Biochemist: This site on the KTSC domain-containing protein from unclassified Candidatus Hydrogenedentes mixes greasy helical surface with histidines and exposed backbone. How does a minibinder cover the hydrocarbon while satisfying the polar groups?

The target is: MKTTAMASLKRITSAQMEAEHQALLRAFVYDAEGNTLTLHIRYPYEVDLDTIQTPSDLLGQVHHLSMKAWMTNVHLHFFIQRVCEIKEWNIYR

The starting binder is: DEEEEEEYLEEIDRELDDFSSSFNELLELVRNGDFDSKEEFEEEYLSNKSKWYEFLDRIDELDEEDLERFERRVRQLNKFLFLAMFALDLFYNQ

Computed backbone of the complex, before any changes:
Amino acid sequence: MKTTAMASLKRITSAQMEAEHQALLRAFVYDAEGNTLTLHIRYPYEVDLDTIQTPSDLLGQVHHLSMKAWMTNVHLHFFIQRVCEIKEWNIYR
Amino acid sequence: DEEEEEEYLEEIDRELDDFSSSFNELLELVRNGDFDSKEEFEEEYLSNKSKWYEFLDRIDELDEEDLERFERRVRQLNKFLFLAMFALDLFYNQ
Repeated sequence: MKTTAMASLKRITSAQMEAEHQALLRAFVYDAEGNTLTLHIRYPYEVDLDTIQTPSDLLGQVHHLSMKAWMTNVHLHFFIQRVCEIKEWNIYR
Repeated sequence: DEEEEEEYLEEIDRELDDFSSSFNELLELVRNGDFDSKEEFEEEYLSNKSKWYEFLDRIDELDEEDLERFERRVRQLNKFLFLAMFALDLFYNQ
């Protein structure tokens, strides 16, 4: 794709940025009882966080998710942030 | 010339195939631990990234119709490049 297309992503307001963040929070639903993170992006896609025990496991899950056409880099970034937040891992910002 | 343009677009397809192979190899090297140091991996990553952005700049001159042909593959390769950087951070910065 073009640098112009990538650059155009940064032309949103602070209010739009907050709304997009809240939409991501609503789409990524954590269930503490099952320790699952369900991604409501195209269809509900459930990730069992018990299968993610090491950072290597997280890489494997992110690689798998990246193969899905409906996952964007924004979704991948947010997924990593959420999992690290839930696991209290201090390895990604 | 329509034949010349299609040959150029096919060259772009082949270059995308080469990038796909290179980025997947980077990911496999990290997953398998098949490199001697973070610095060596980082050099290879930055080389691939530089070539990728040079390639994107070259094809940026294509019209919208031609760019649509490659959009999905470019998007996927951007995800692979993101993954390579994420992998570097996981295995060498924790």

Structural biologist: It lays its third helix along the site. All structures and outcomes here are computed, with no experimental measurement behind them. Each trial changes the best binder so far, which we call the parent sequence.

Biochemist: Take F86S. The binder's Phe86, on that helix, rests against the target's Leu58, Leu59, Val62, Ile80 and Tyr92.

Structural biologist: Predicted affinity decreases, and no reliable binding arrangement emerges. Serine is probably too small and polar to cover that hydrophobic patch.

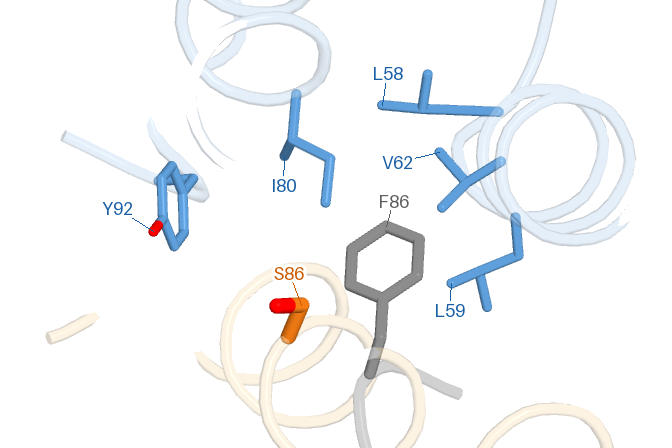
F86S is shown with the old side chain in gray, the new one in orange, and target residues Leu58, Leu59, Val62, Ile80 and Tyr92 in blue. These views use one predicted model apiece and draw its polar contacts as dashes; the text goes by what most predictions agree on, which may be fewer bonds.

Biochemist: What about R72D? Arg72 is on the same helix but has no lasting contact with the target.

Structural biologist: Predicted affinity is essentially unchanged, so the parent sequence stays. Asp72 makes no steady contact either. The binder's Asn93 gains a hydrogen bond to the backbone of target Ile91, while its Arg31 loses one to target His63.

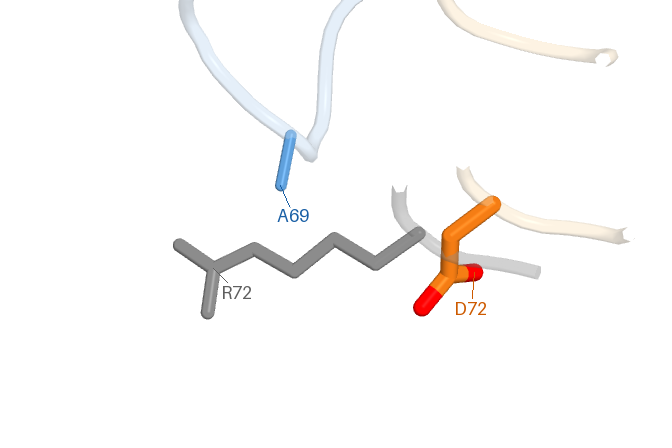
R72D is shown with target Ala69.

Biochemist: Y53E replaces a second-helix tyrosine that doesn't engage the target.

Structural biologist: The modelled interaction holds about level, and the change is set aside. The glutamate also stays out of the interface, although binder Leu67 now meets target Ala5.

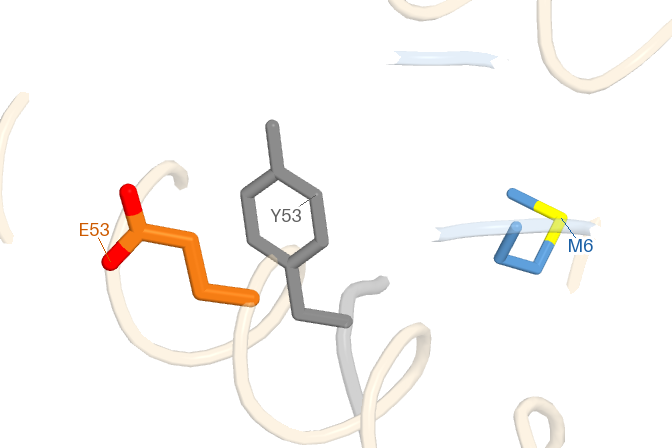
Y53E appears with target Met6.

Biochemist: And K79W? Lys79, on the third helix, hydrogen-bonds to the target backbone at Ser66, Lys68 and Met71, and lies against Ser66 and Leu76.

Structural biologist: That is predicted to weaken binding, and the binder's placement becomes uncertain. Lysine's flexible chain ends in an ammonium group suited to a cluster of backbone carbonyls, which a rigid indole presumably cannot serve.

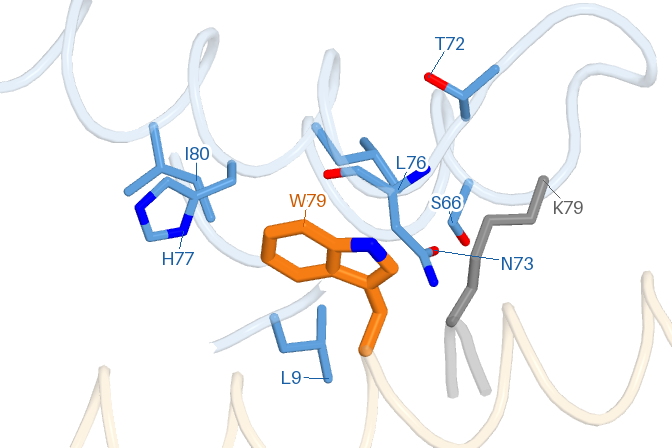
W79, from the K79W change, is shown with target residues including Ser66, Thr72, Asn73 and Leu76.

Biochemist: F82T is about a turn further along, where Phe82 contacts the target's Leu76, His77 and Ile80.

Structural biologist: The modelled interaction gets weaker, with no dependable docking. Threonine likely lacks the reach and breadth to cover that stretch of target helix.

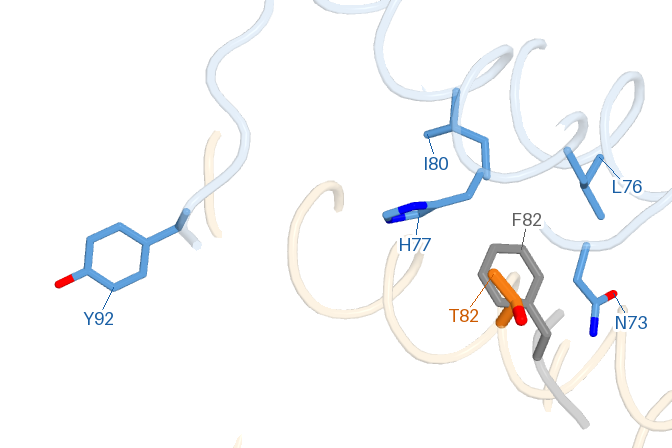
F82T is shown with target residues including Leu76, His77 and Ile80.

Biochemist: Next door is L83T. Leu83 sits against the target's Val62, His63 and Ser66.

Structural biologist: Predicted affinity increases greatly, and this becomes the parent sequence. Thr83 keeps Val62 and His63 but lets go of Ser66, and the binder shifts. Its Leu67 meets target Ala5, its Lys79 leans on target Met71, and its Asn78 backbone hydrogen-bonds to target Asn73. The shorter side chain may let the helix seat better.

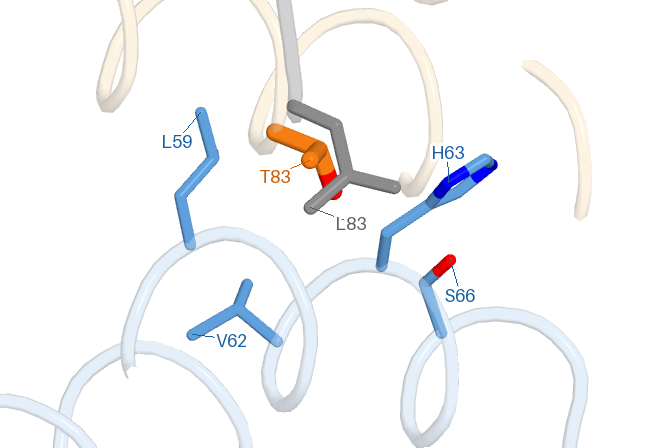
L83T is shown with target Leu59, Val62, His63 and Ser66.

Biochemist: With Thr83 in place, what does F86A do? Phe86 still covers the target patch around Leu58, Val62 and Tyr92.

Structural biologist: The modelled interaction gets much weaker, and the complex is no longer well defined. Alanine is nonpolar and favors helices, so the missing bulk is the likely problem.

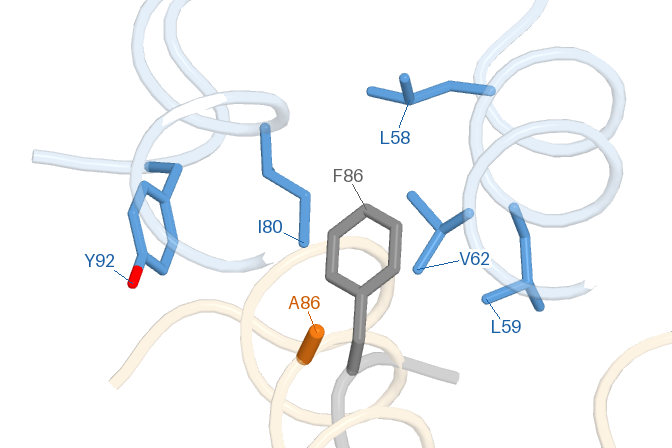
F86A appears with target Leu58, Leu59, Val62, Ile80 and Tyr92.

Biochemist: F86T puts a branched side chain in place of the same ring, facing the same patch.

Structural biologist: Predicted affinity decreases sharply, again without a trustworthy arrangement. Threonine probably leaves most of the ring's space empty too.

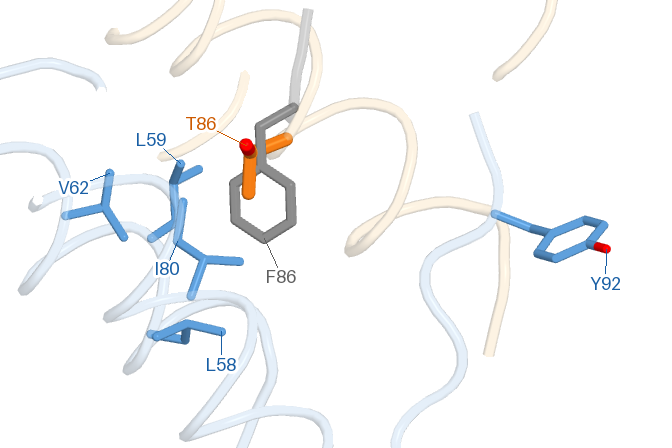
F86T is shown with target Leu58, Leu59, Val62, Ile80 and Tyr92.

Biochemist: Then A87V, at the neighboring alanine, which touches target Leu59?

Structural biologist: It is predicted to weaken binding greatly, and the binder finds no convincing position. The helices may approach too closely here to admit anything much larger than a methyl group.

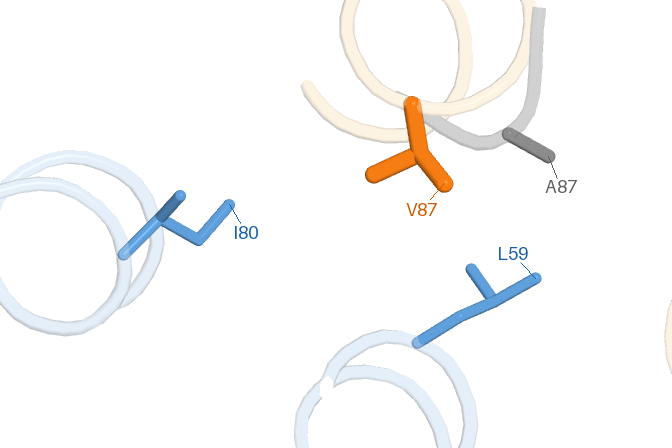
A87V, laid onto the parent's pose, is shown with target Leu59 and Ile80.

Biochemist: K79E reverses a charge. Lys79 has its backbone hydrogen bonds and now lies along the target's Ser66, Met71, Thr72 and Leu76.

Structural biologist: The modelled interaction gets far weaker, with no reliable docking. A carboxylate cannot donate hydrogen bonds to carbonyls and would tend to repel them. Together with tryptophan, this suggests the site needs lysine's ammonium group.

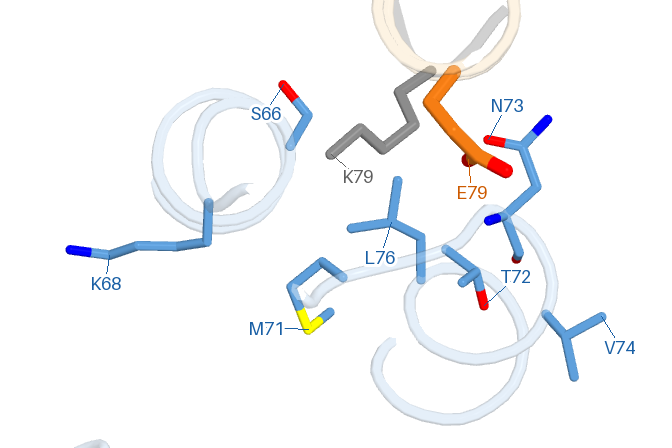
K79E, overlaid on the parent's pose, appears with target residues including Ser66, Lys68 and Met71.

Biochemist: What of D89T? Asp89, late in the third helix, only grazes target Tyr92.

Structural biologist: Predicted affinity increases, and Thr89 joins the parent sequence. It just brushes target Ile91, while the binder's Leu67 and Lys79 lose their contacts with target Ala5 and Met71, respectively, though the lysine's hydrogen bonds remain. That doesn't explain the gain, but removing a charge beside hydrophobic surface might help.

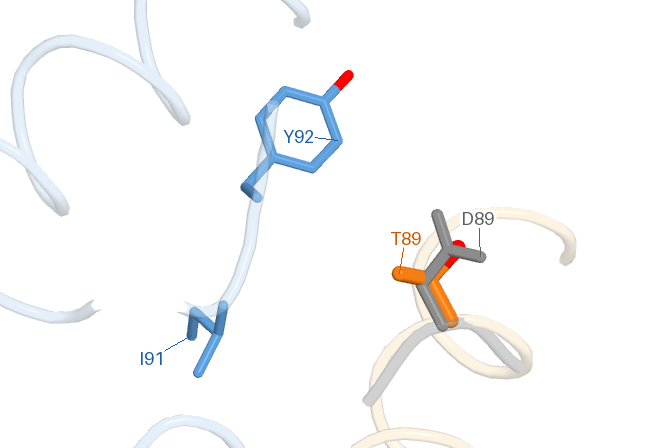
D89T is shown with target Ile91 and Tyr92.

Biochemist: E71P alters a third-helix glutamate with no steady target contact.

Structural biologist: A large decrease in predicted affinity follows. Pro71 doesn't engage the target either, and binder Lys79 regains its contact with target Met71. Proline lacks the amide hydrogen a helix uses, so it may disturb the helix carrying most of the interface.

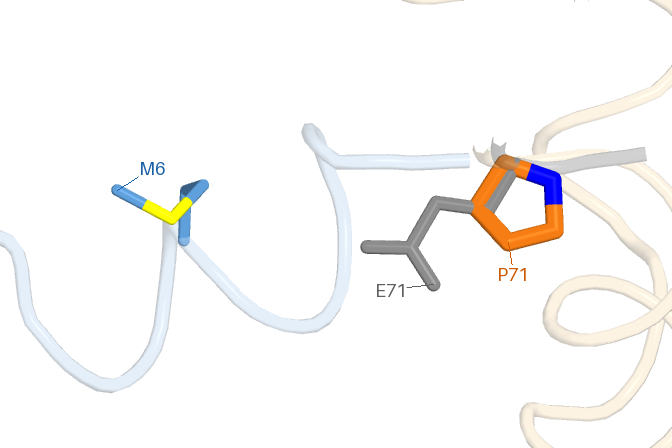
E71P appears with target Met6.

Biochemist: And M85Q? Met85 is on that helix as well, and makes no regular contact.

Structural biologist: The modelled interaction gets stronger, so Gln85 is carried forward with Thr83 and Thr89. It makes no lasting contact itself, leaving the cause unclear. A polar amide may simply suit a position outside the interface.

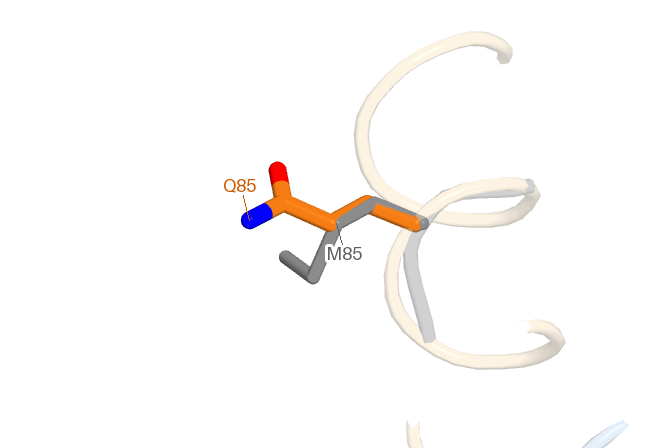
M85Q is shown, with no target residue close enough to draw.

Biochemist: A87D puts an acid where the binder's alanine meets target Leu59.

Structural biologist: Predicted affinity decreases steeply, and the binding arrangement is unresolved. Like valine, aspartate probably crowds a tight spot, and it also brings charge against a leucine.

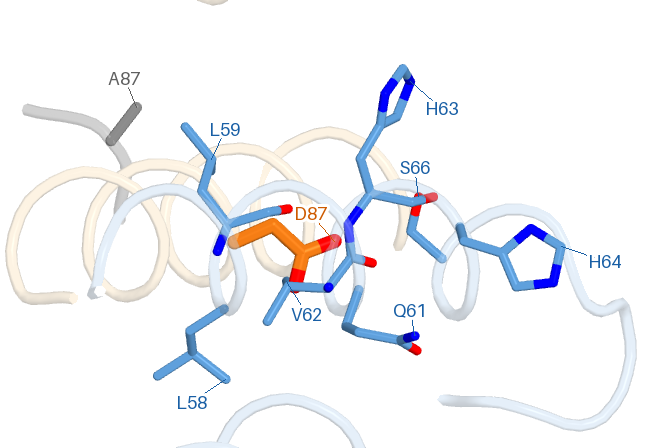
A87D, laid onto the parent's pose, is shown with target residues including Leu59, Val62 and His63.

Biochemist: Over on the first helix, there is R31V. Arg31 lies against the target's Leu59 and His63 and hydrogen-bonds to the histidine.

Structural biologist: Predicted affinity hardly moves, and the parent sequence keeps arginine. Val31 only skims His63, so the arginine's contacts appear dispensable.

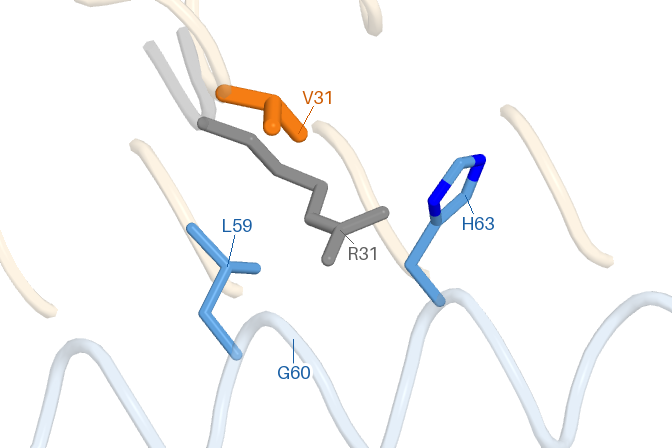
R31V is shown with target Leu59, Gly60 and His63.

Biochemist: F86M offers a long, flexible side chain where the ring spans the target's Leu58, Leu59, Val62, Ile80 and Tyr92.

Structural biologist: This is predicted to weaken binding substantially. Met86 keeps only Ile80 and Tyr92. Elsewhere, the binder's Arg31 loses target His63, and its Gln76 loses a hydrogen bond to the target's Ser66 backbone. Binder Asn24 hydrogen-bonds to His63 instead, while binder Phe80 and Thr89 meet target Ser66 and Tyr92, respectively. Like the smaller replacements, methionine seems unable to match the ring's broad coverage.

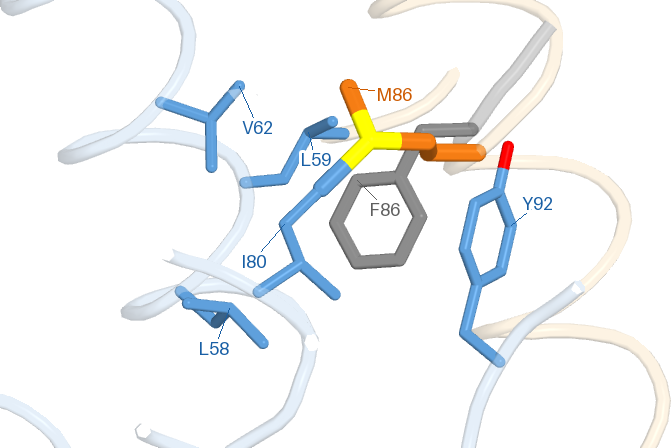
F86M appears with target Leu58, Leu59, Val62, Ile80 and Tyr92.

Biochemist: How about N93D, near the binder's C-terminus? Asn93 hydrogen-bonds to the backbone of target Ile91.

Structural biologist: The modelled interaction is about as strong as before, so asparagine stays. Asp93 rests against Ile91 without the hydrogen bond, suggesting that this peripheral bond adds little.

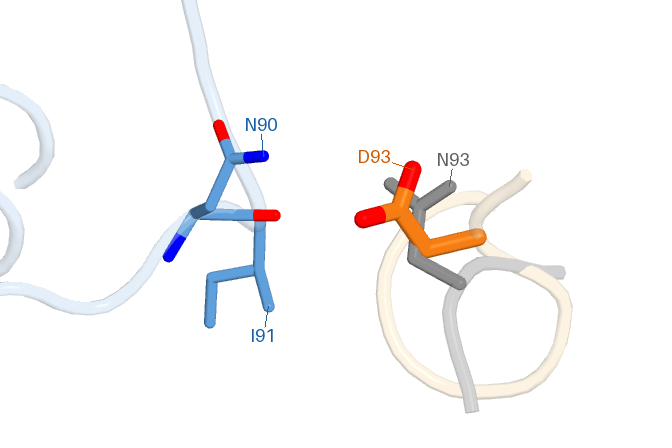
N93D is shown with target Asn90 and Ile91.

Biochemist: L27H replaces a first-helix leucine that leans on target His63.

Structural biologist: Predicted affinity decreases markedly. His27 still touches His63 and adds a hydrogen bond to it, while binder Arg31 loses its own. That loss is an unlikely explanation, given R31V. Perhaps a polar ring is costly to bury where leucine fits.

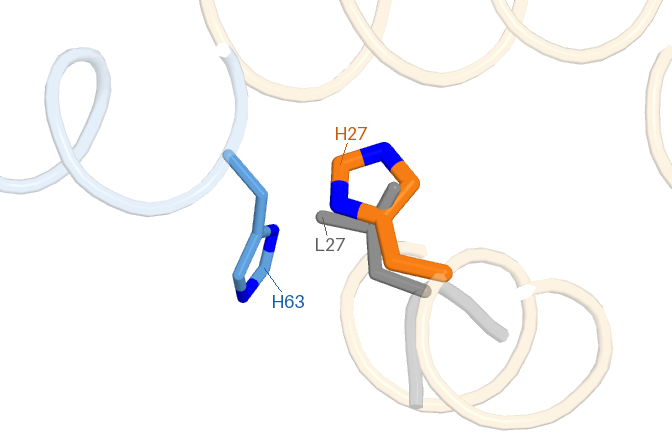
L27H is shown with target His63.

Biochemist: And D57Y, at a second-helix aspartate with no persistent target contact?

Structural biologist: There is no appreciable change in predicted affinity, and it isn't kept. Tyr57 finds no steady partner on the target either.

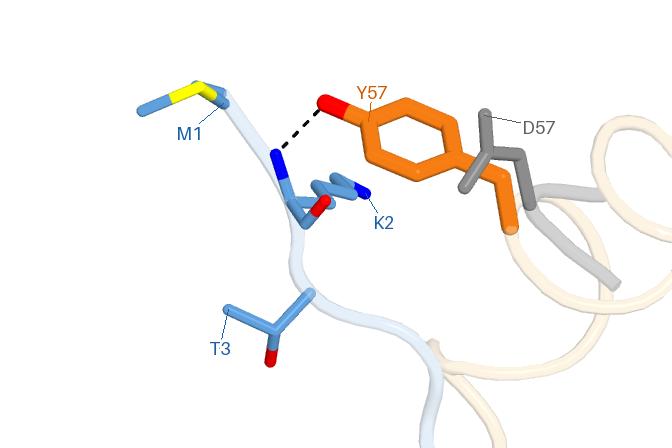
D57Y appears with target Met1, Lys2 and Thr3.

Biochemist: Which design comes out best overall?

Structural biologist: The one carrying L83T+M85Q+D89T. Its modelled interaction is far stronger than the starting binder's, and its interface is predicted with confidence.

Its sequence is: DEEEEEEYLEEIDRELDDFSSSFNELLELVRNGDFDSKEEFEEEYLSNKSKWYEFLDRIDELDEEDLERFERRVRQLNKFLFTAQFALTLFYNQ

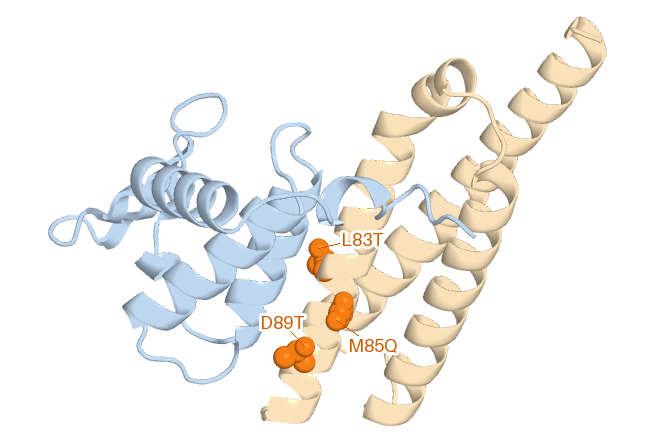
The whole final complex is shown with the target in pale blue, the binder in pale orange, and side chains that differ from the start as orange spheres.

Biochemist: So what does this target want from a binder?

Structural biologist: The predictions favor an unbroken helix presenting two phenylalanines and a lysine. The binder's Phe86 covers the target patch of Leu58, Leu59, Val62, Ile80 and Tyr92, and its Phe82 lies along target Leu76, His77 and Ile80. Its Lys79 supplies hydrogen bonds to the target backbone at Ser66, Lys68 and Met71.

They also favor compact binder residues alongside: threonine at 83 against target Val62 and His63, and alanine at 87 against target Leu59. Leucine does better than histidine at binder position 27, and Gln85 and Thr89 are preferred for less certain reasons. Binder positions 31, 53, 57, 72 and 93 tolerate the replacements tried.

They argue against shrinking either aromatic ring, replacing the lysine, enlarging Ala87, or putting proline into the binding helix, even at a position that makes no steady contact with the target.